Designing a nanobody against holo-[acyl-carrier-protein] synthase

This site on a bacterial holo-[acyl-carrier-protein] synthase poses a mixed chemical problem. Its helices carry aromatic rings side by side with arginines, so a binder must cover greasy surface while accommodating positive charge. Every structure and outcome described here comes from a model's prediction, with no experiment behind it.

Target sequence: MIIGLGSDICNIRRVEKAYERFGGRFLARCFGAEERRELDAIGGDKARFTASLAKRFAAKEAFVKALGTGFAHGISWAEIEVVHLPGGRPAFRVSGQAEAVLRKIIPASRLWLSLSDDYPLAQAVVIIESC

Starting nanobody: QVQLAETGGGLVQPGGARTLSCAASESIKRFIYSGWYRQAPGKPRELVAEITVNGNTYYGDSLKGRFTISRDNAANTVNLQMNNLAPEDTALYYCNALSVYNHDFDEYWGQGTQVTVSS

This is the structural model for those sequences.
Amino acid sequence: MIIGLGSDICNIRRVEKAYERFGGRFLARCFGAEERRELDAIGGDKARFTASLAKRFAAKEAFVKALGTGFAHGISWAEIEVVHLPGGRPAFRVSGQAEAVLRKIIPASRLWLSLSDDYPLAQAVVIIESC
Amino acid sequence: QVQLAETGGGLVQPGGARTLSCAASESIKRFIYSGWYRQAPGKPRELVAEITVNGNTYYGDSLKGRFTISRDNAANTVNLQMNNLAPEDTALYYCNALSVYNHDFDEYWGQGTQVTVSS
């Protein structure tokens, strides 16, 4: 059964500006360790890097919309990680307070994530399904 | 527009303690992170302490153990407890915050509060 649905559209230029102004500190506070490893692996392709930042930011927003909570309750952006499975499919790795809130709402769930970008826009769709 | 107002500065004796408080004009729950920086005369501004929305804390390398950052959600303040102060801690202390609204990232700075540790 679908428990929640969320979507978000993020302007890549806005996230690029944040990265240009705040640098690695912004990354460390908004993206988890596994996400930062994946971002580092993109290397010097700035367009791909900033699109990936924006898609991940949209995914985190879409996730908290699907929860129905927003970023209230002390959820950190870094606790909602976007990771890629073998074959390139995006998935969530949820930890800390984000995981605690999710488990309180639904003890066993399946998370579905789809990402897309077409400059300057990035989009994410999230479904929370009960098991 | 968010405004940050620092209080708690002043003159203190070596070995003394001081609590700085940063009051925000909007809910501190909107901040991705907030914290304290300091700048001594002729030196670059440096991180003192930072706290994220979920309560994780980060400190400048030489400052951990003596300084503690916290949030008071009821008072809507970000606070810095400073212990065992020394003359090298003399500086202008600034409150700083990063917020996000509709995917815009905005940084805010207070005007600063002076802490002077007598030699």

Residues are numbered sequentially along each chain, not by an antibody scheme. Each trial edits the binder and is compared with the current lead, initially the starting nanobody.

Trial 1. Problem: If E107S is made in CDR3, is the predicted binder stronger or weaker? Solution: Weaker. The binder's Glu107 lies against target Phe22, and with serine the model cannot place the binder reliably. The longer, acidic side chain may suit this arginine-rich surface, but the new contacts are unknown.

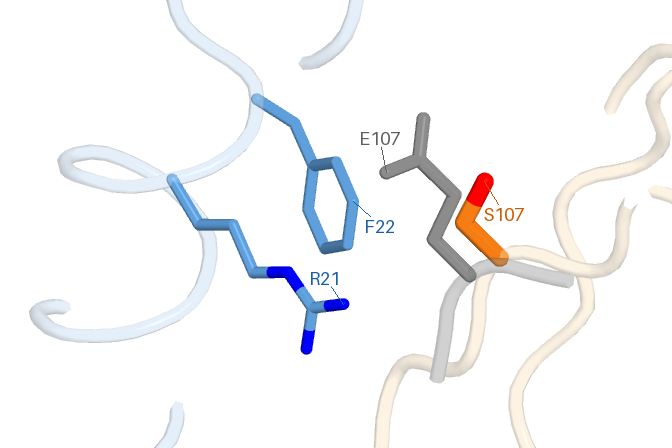
E107S near target Arg21 and Phe22, with the old side chain gray, the new one orange and target residues blue. Dashes in these pictures mark polar contacts in a single prediction; some don't hold up in repeat predictions, and the text doesn't count them.

Trial 2. Problem: Characterise the predicted effect of Y33G, in CDR1, on binding. Solution: Unfavourable. The binder's Tyr33 rests on target Arg25 and Arg29, and aromatic rings generally pair well with arginine. Glycine removes that surface and may loosen the loop; no dependable binding geometry emerges.

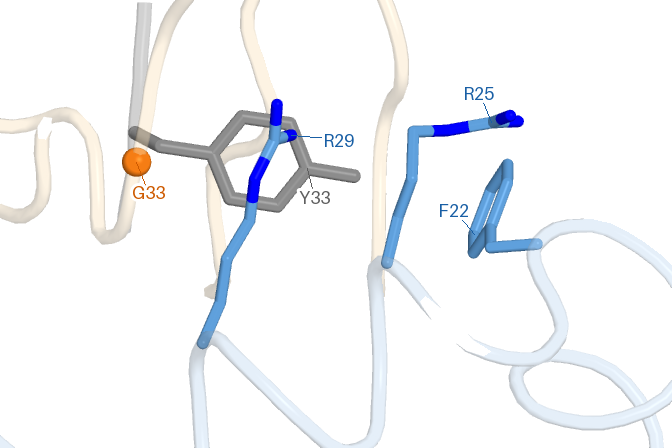
Y33G with target Phe22, Arg25 and Arg29.

Trial 3. Problem: Is the Y33W variant preferred over the current lead? Solution: Yes, it is predicted to bind far better. Tryptophan keeps tyrosine's contacts with target Arg25 and Arg29 and also reaches Phe22. Its larger ring probably bridges the charged and aromatic parts of the site, outweighing the packing lost between binder Ile32 and target Trp77, and between binder Tyr37 and target Arg25. Y33W is carried forward.

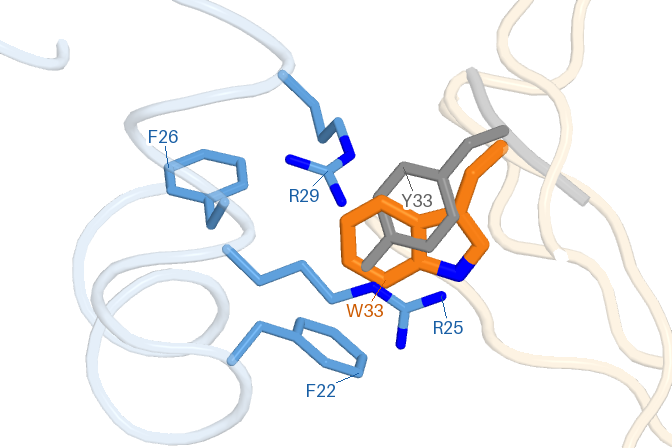
Y33W with target Phe22, Arg25, Phe26 and Arg29.

Trial 4. Problem: With I32F in CDR1, is the modelled binder stronger or weaker? Solution: Weaker. Isoleucine contacts target Cys30, and phenylalanine adds Arg29 and Trp77. However, binder Val53 leaves target Gly74 and Ser76, while binder Phe105 trades packing on target Val15 for a backbone hydrogen bond with Arg21. The bulkier ring may displace other parts of the interface.

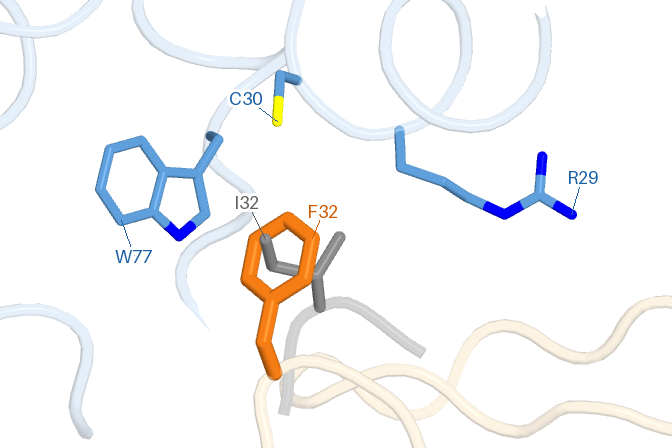
I32F with target Arg29, Cys30 and Trp77.

Trial 5. Problem: What effect is V53P, in CDR2, expected to have on binding? Solution: A favourable one. Valine touches target Gly74 and Ser76, whereas proline here keeps only Gly74. Yet binder Asn54 gains a backbone hydrogen bond with Ser76, and binder Lys29 and Ile32 settle against target Gly74 and Trp77, respectively. Proline restricts the backbone, which may hold CDR2 in a shape that matches the target's loop. V53P joins the current lead.

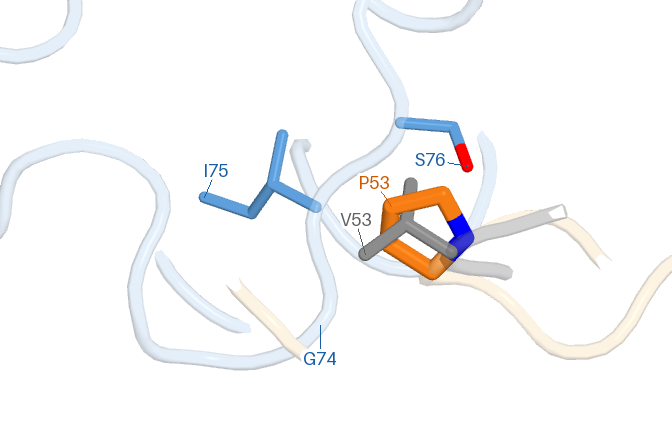
V53P with target Gly74, Ile75 and Ser76.

Trial 6. Problem: With Pro53 in the binder, is I32F preferred over the current lead? Solution: No; predicted binding is about equal. Phenylalanine keeps isoleucine's contacts with target Cys30 and Trp77 and adds Phe26 and Arg29. Binder Lys29 loses target Gly74, though, and binder Phe105 again loses target Val15. Gains and losses seem to cancel, and isoleucine stays.

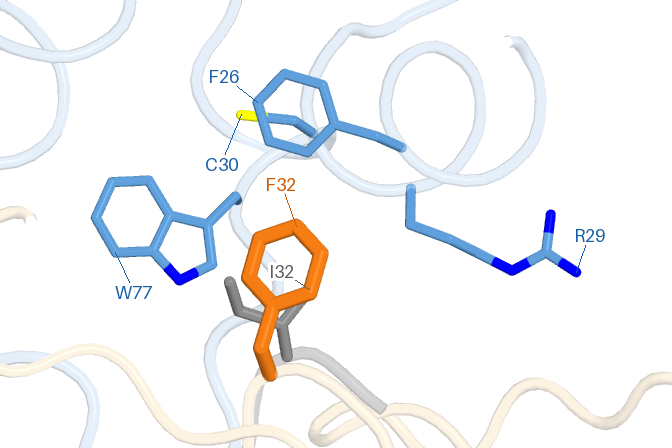
I32F with target Phe26, Arg29, Cys30 and Trp77.

Trial 7. Problem: If W33Y is made, is predicted binding stronger or weaker? Solution: Weaker. Tryptophan spans target Phe22, Arg25 and Arg29, but tyrosine now covers only Arg29. Binder Glu50 picks up packing on Arg25, apparently too little to compensate. As in trial 3, the larger ring seems the better fit.

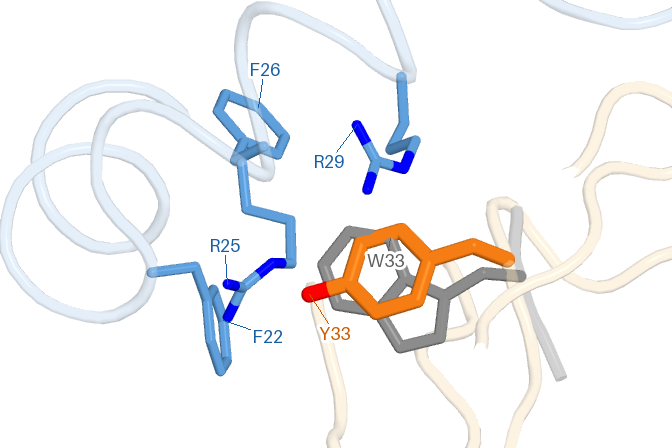
W33Y with target Phe22, Arg25, Phe26 and Arg29.

Trial 8. Problem: Characterise the computed effect of D104W, in CDR3, on binding. Solution: Essentially neutral. Aspartate forms a salt bridge with target Arg14; tryptophan instead lies against that arginine, as does the neighbouring binder Phe105. Packing appears to substitute for charge pairing without improving on it, so aspartate remains.

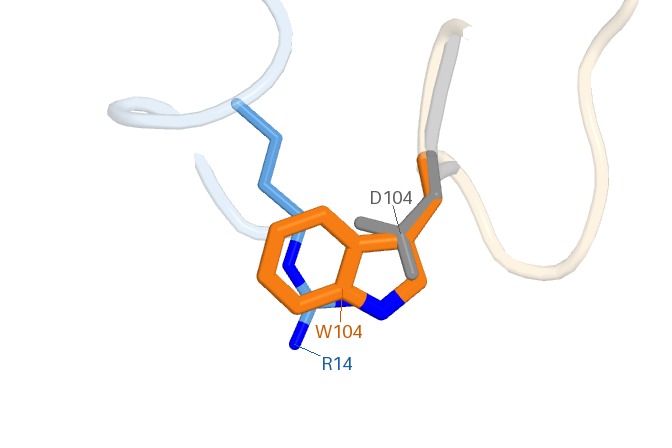
D104W with target Arg14.

Trial 9. Problem: Is L98M, in CDR3, preferred for engaging the target? Solution: No, the current lead is predicted to bind better. Both side chains contact target Phe22, and the only loss is between binder Lys29 and target Gly74. The contacts explain little, although flexible methionine may pay more than leucine to settle in place.

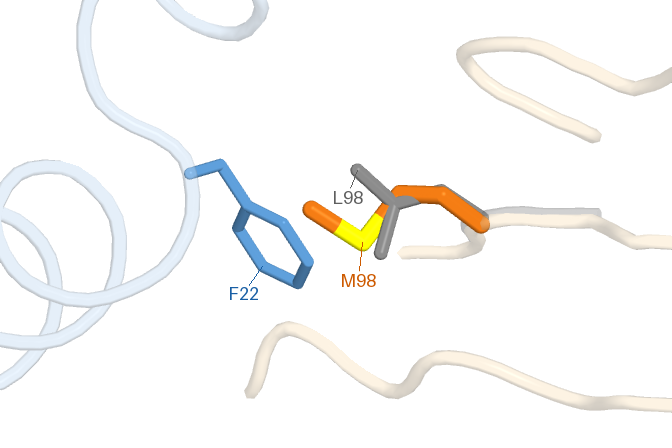
L98M with target Phe22.

Trial 10. Problem: Does D104E give a stronger or weaker binder in the model? Solution: Neither; it is comparable. Glutamate preserves aspartate's salt bridge with target Arg14 and adds some packing against it. The flexible arginine presumably accommodates either length of acid, and the current lead is unchanged.

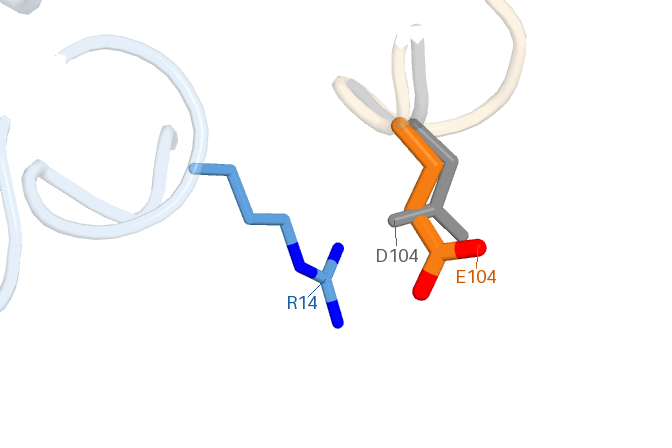
D104E with target Arg14.

Trial 11. Problem: How is T52D, in CDR2, predicted to affect binding? Solution: Binding suffers. Threonine only grazes target Arg29 and Ser76, and aspartate makes no lasting contact. Binder Asn54 also loses its backbone hydrogen bond with Ser76 and its packing on target Ser76 and Glu79. Threonine may matter mainly by supporting the shape of CDR2.

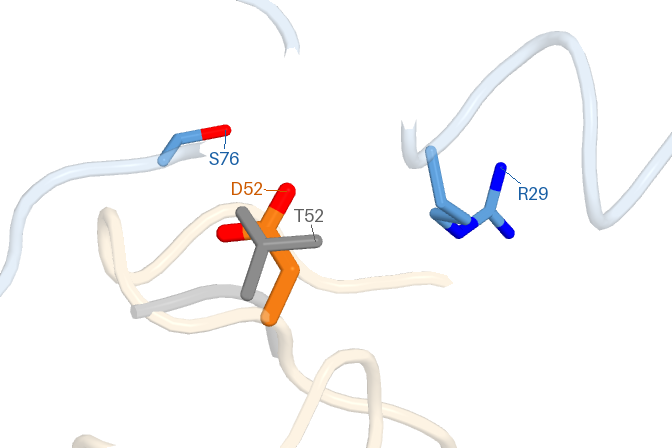
T52D with target Arg29 and Ser76.

Trial 12. Problem: Is Y58S, in CDR2, preferred over the current lead? Solution: Yes, it is expected to bind better. Tyrosine leans on target Arg29, which serine hardly reaches. Elsewhere, binder Arg30 gains a salt bridge with target Glu61, binder Trp33 reaches target Phe26, and binder Phe105 meets target Arg14, although binder Lys29 leaves target Gly74. Removing the ring may let the nanobody seat more closely. Y58S is kept.

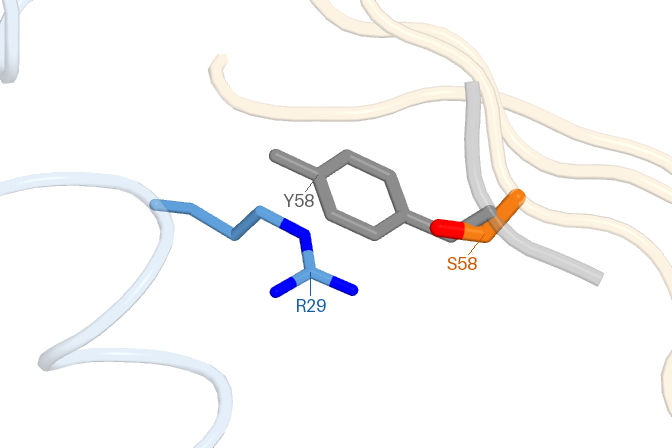
Y58S with target Arg29.

Trial 13. Problem: With F31R in CDR1, is the predicted binder stronger or weaker? Solution: Weaker. Both side chains merely brush target Trp77. Binder Tyr37 and Ser58 gain contacts with target Arg25 and Arg29, but binder Trp33, Pro53 and Phe105 lose target Phe26, Ser76 and Arg14, respectively. The effect looks indirect, perhaps arising from altered loop shape or added positive charge.

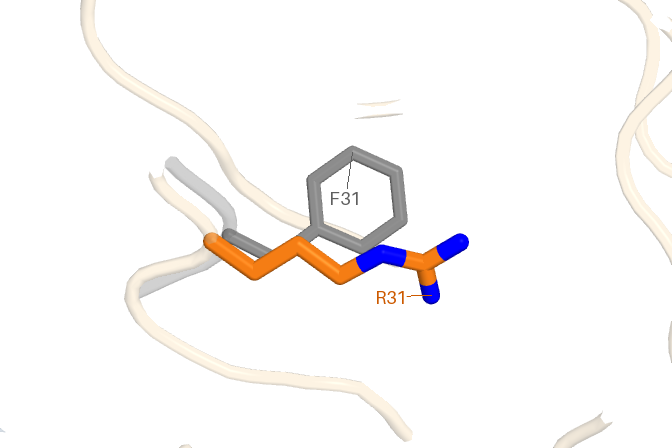
F31R, with no target residue near enough to be drawn.

Trial 14. Problem: Characterise the modelled effect of E50T, in CDR2, on binding. Solution: Unfavourable. Glutamate forms salt bridges with target Arg25 and Arg29, while threonine offers only a hydrogen bond to Arg29. New packing by binder Thr52 on target Arg29 and binder His103 on target Asp8 apparently cannot replace a negative charge shared by the two arginines.

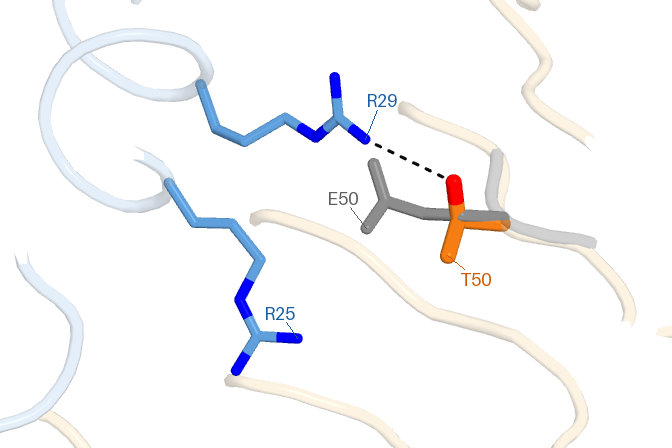
E50T with target Arg25 and Arg29.

Trial 15. Problem: With Ser58 in the binder, is D104E preferred over the current lead? Solution: No; neither is predicted to bind better. Glutamate again keeps the salt bridge and adds packing on target Arg14, and binder His103 gains packing on target Asp8. The position appears tolerant, and aspartate stays.

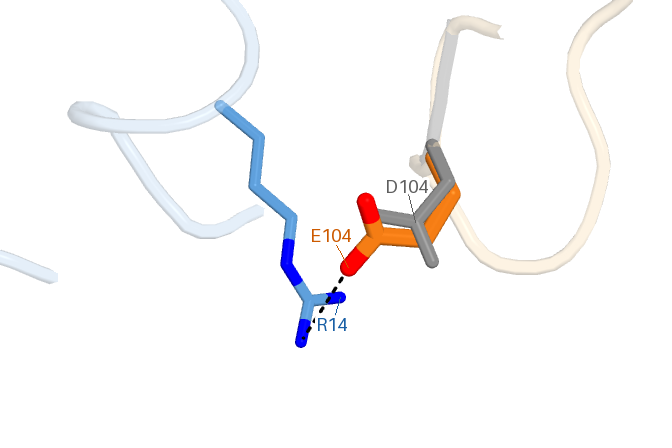
D104E with target Arg14.

Trial 16. Problem: If F105L is made in CDR3, is predicted binding stronger or weaker? Solution: Far weaker. Leucine keeps phenylalanine's contacts with target Val15, Ala18, Phe26 and Phe57 but loses Arg14. Binder Asn102 loses its backbone hydrogen bond with Arg14, and binder His103 loses both its hydrogen bond to target Asp8 and its packing on Cys10. Binder Ile32 and Leu98 gain some packing, yet the full ring seems necessary to fill this hydrophobic pocket and position the rest of CDR3.

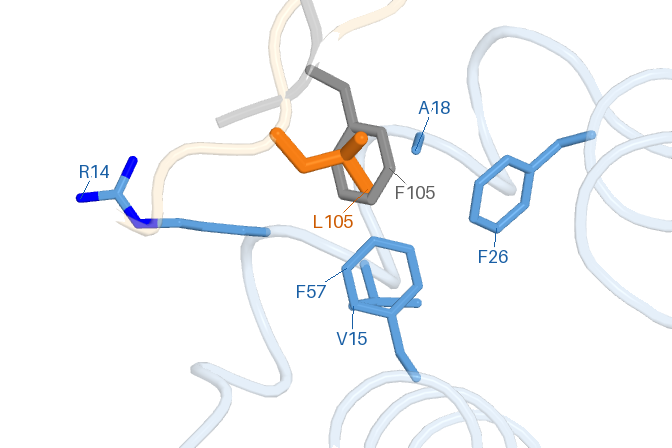
F105L with target Arg14, Val15, Ala18, Phe26 and Phe57.

The best design overall is Y33W+V53P+Y58S. It is predicted to bind far better than the starting nanobody, and its interface is modelled with confidence.

Final nanobody: QVQLAETGGGLVQPGGARTLSCAASESIKRFIWSGWYRQAPGKPRELVAEITPNGNTSYGDSLKGRFTISRDNAANTVNLQMNNLAPEDTALYYCNALSVYNHDFDEYWGQGTQVTVSS

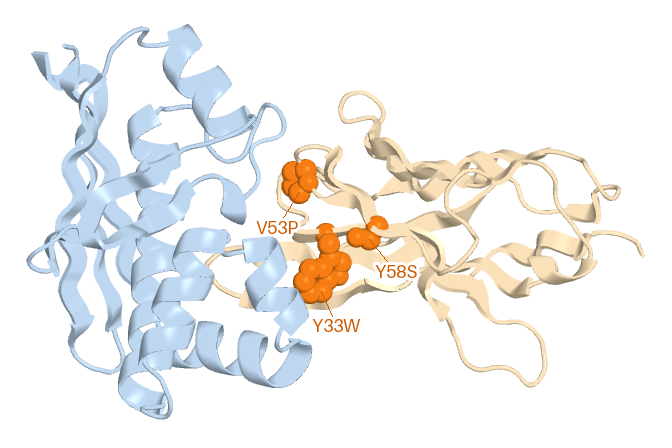
The final complex, with the target pale blue, the binder pale orange and side chains that differ from the start as orange spheres.

The predictions favour a binder built around two aromatic anchors: Trp33 across target Phe22, Arg25, Phe26 and Arg29, and Phe105 in the pocket lined by target Val15, Ala18, Phe26 and Phe57. They also favour acids facing the arginines, with binder Glu50 pairing with target Arg25 and Arg29, and binder Glu107 with target Arg21. Binder position 104, opposite target Arg14, accepts either acid or tryptophan.

Around these anchors, the preferred binder residues are leucine at 98, isoleucine at 32, proline at 53 beside the target's loop, and a small serine at 58. The models argue against shrinking either anchor, removing the acids at 50 or 107, adding bulk at 32 merely to gain contacts, or placing charges on binder Phe31 and Thr52, which seem to matter despite scarcely meeting the target.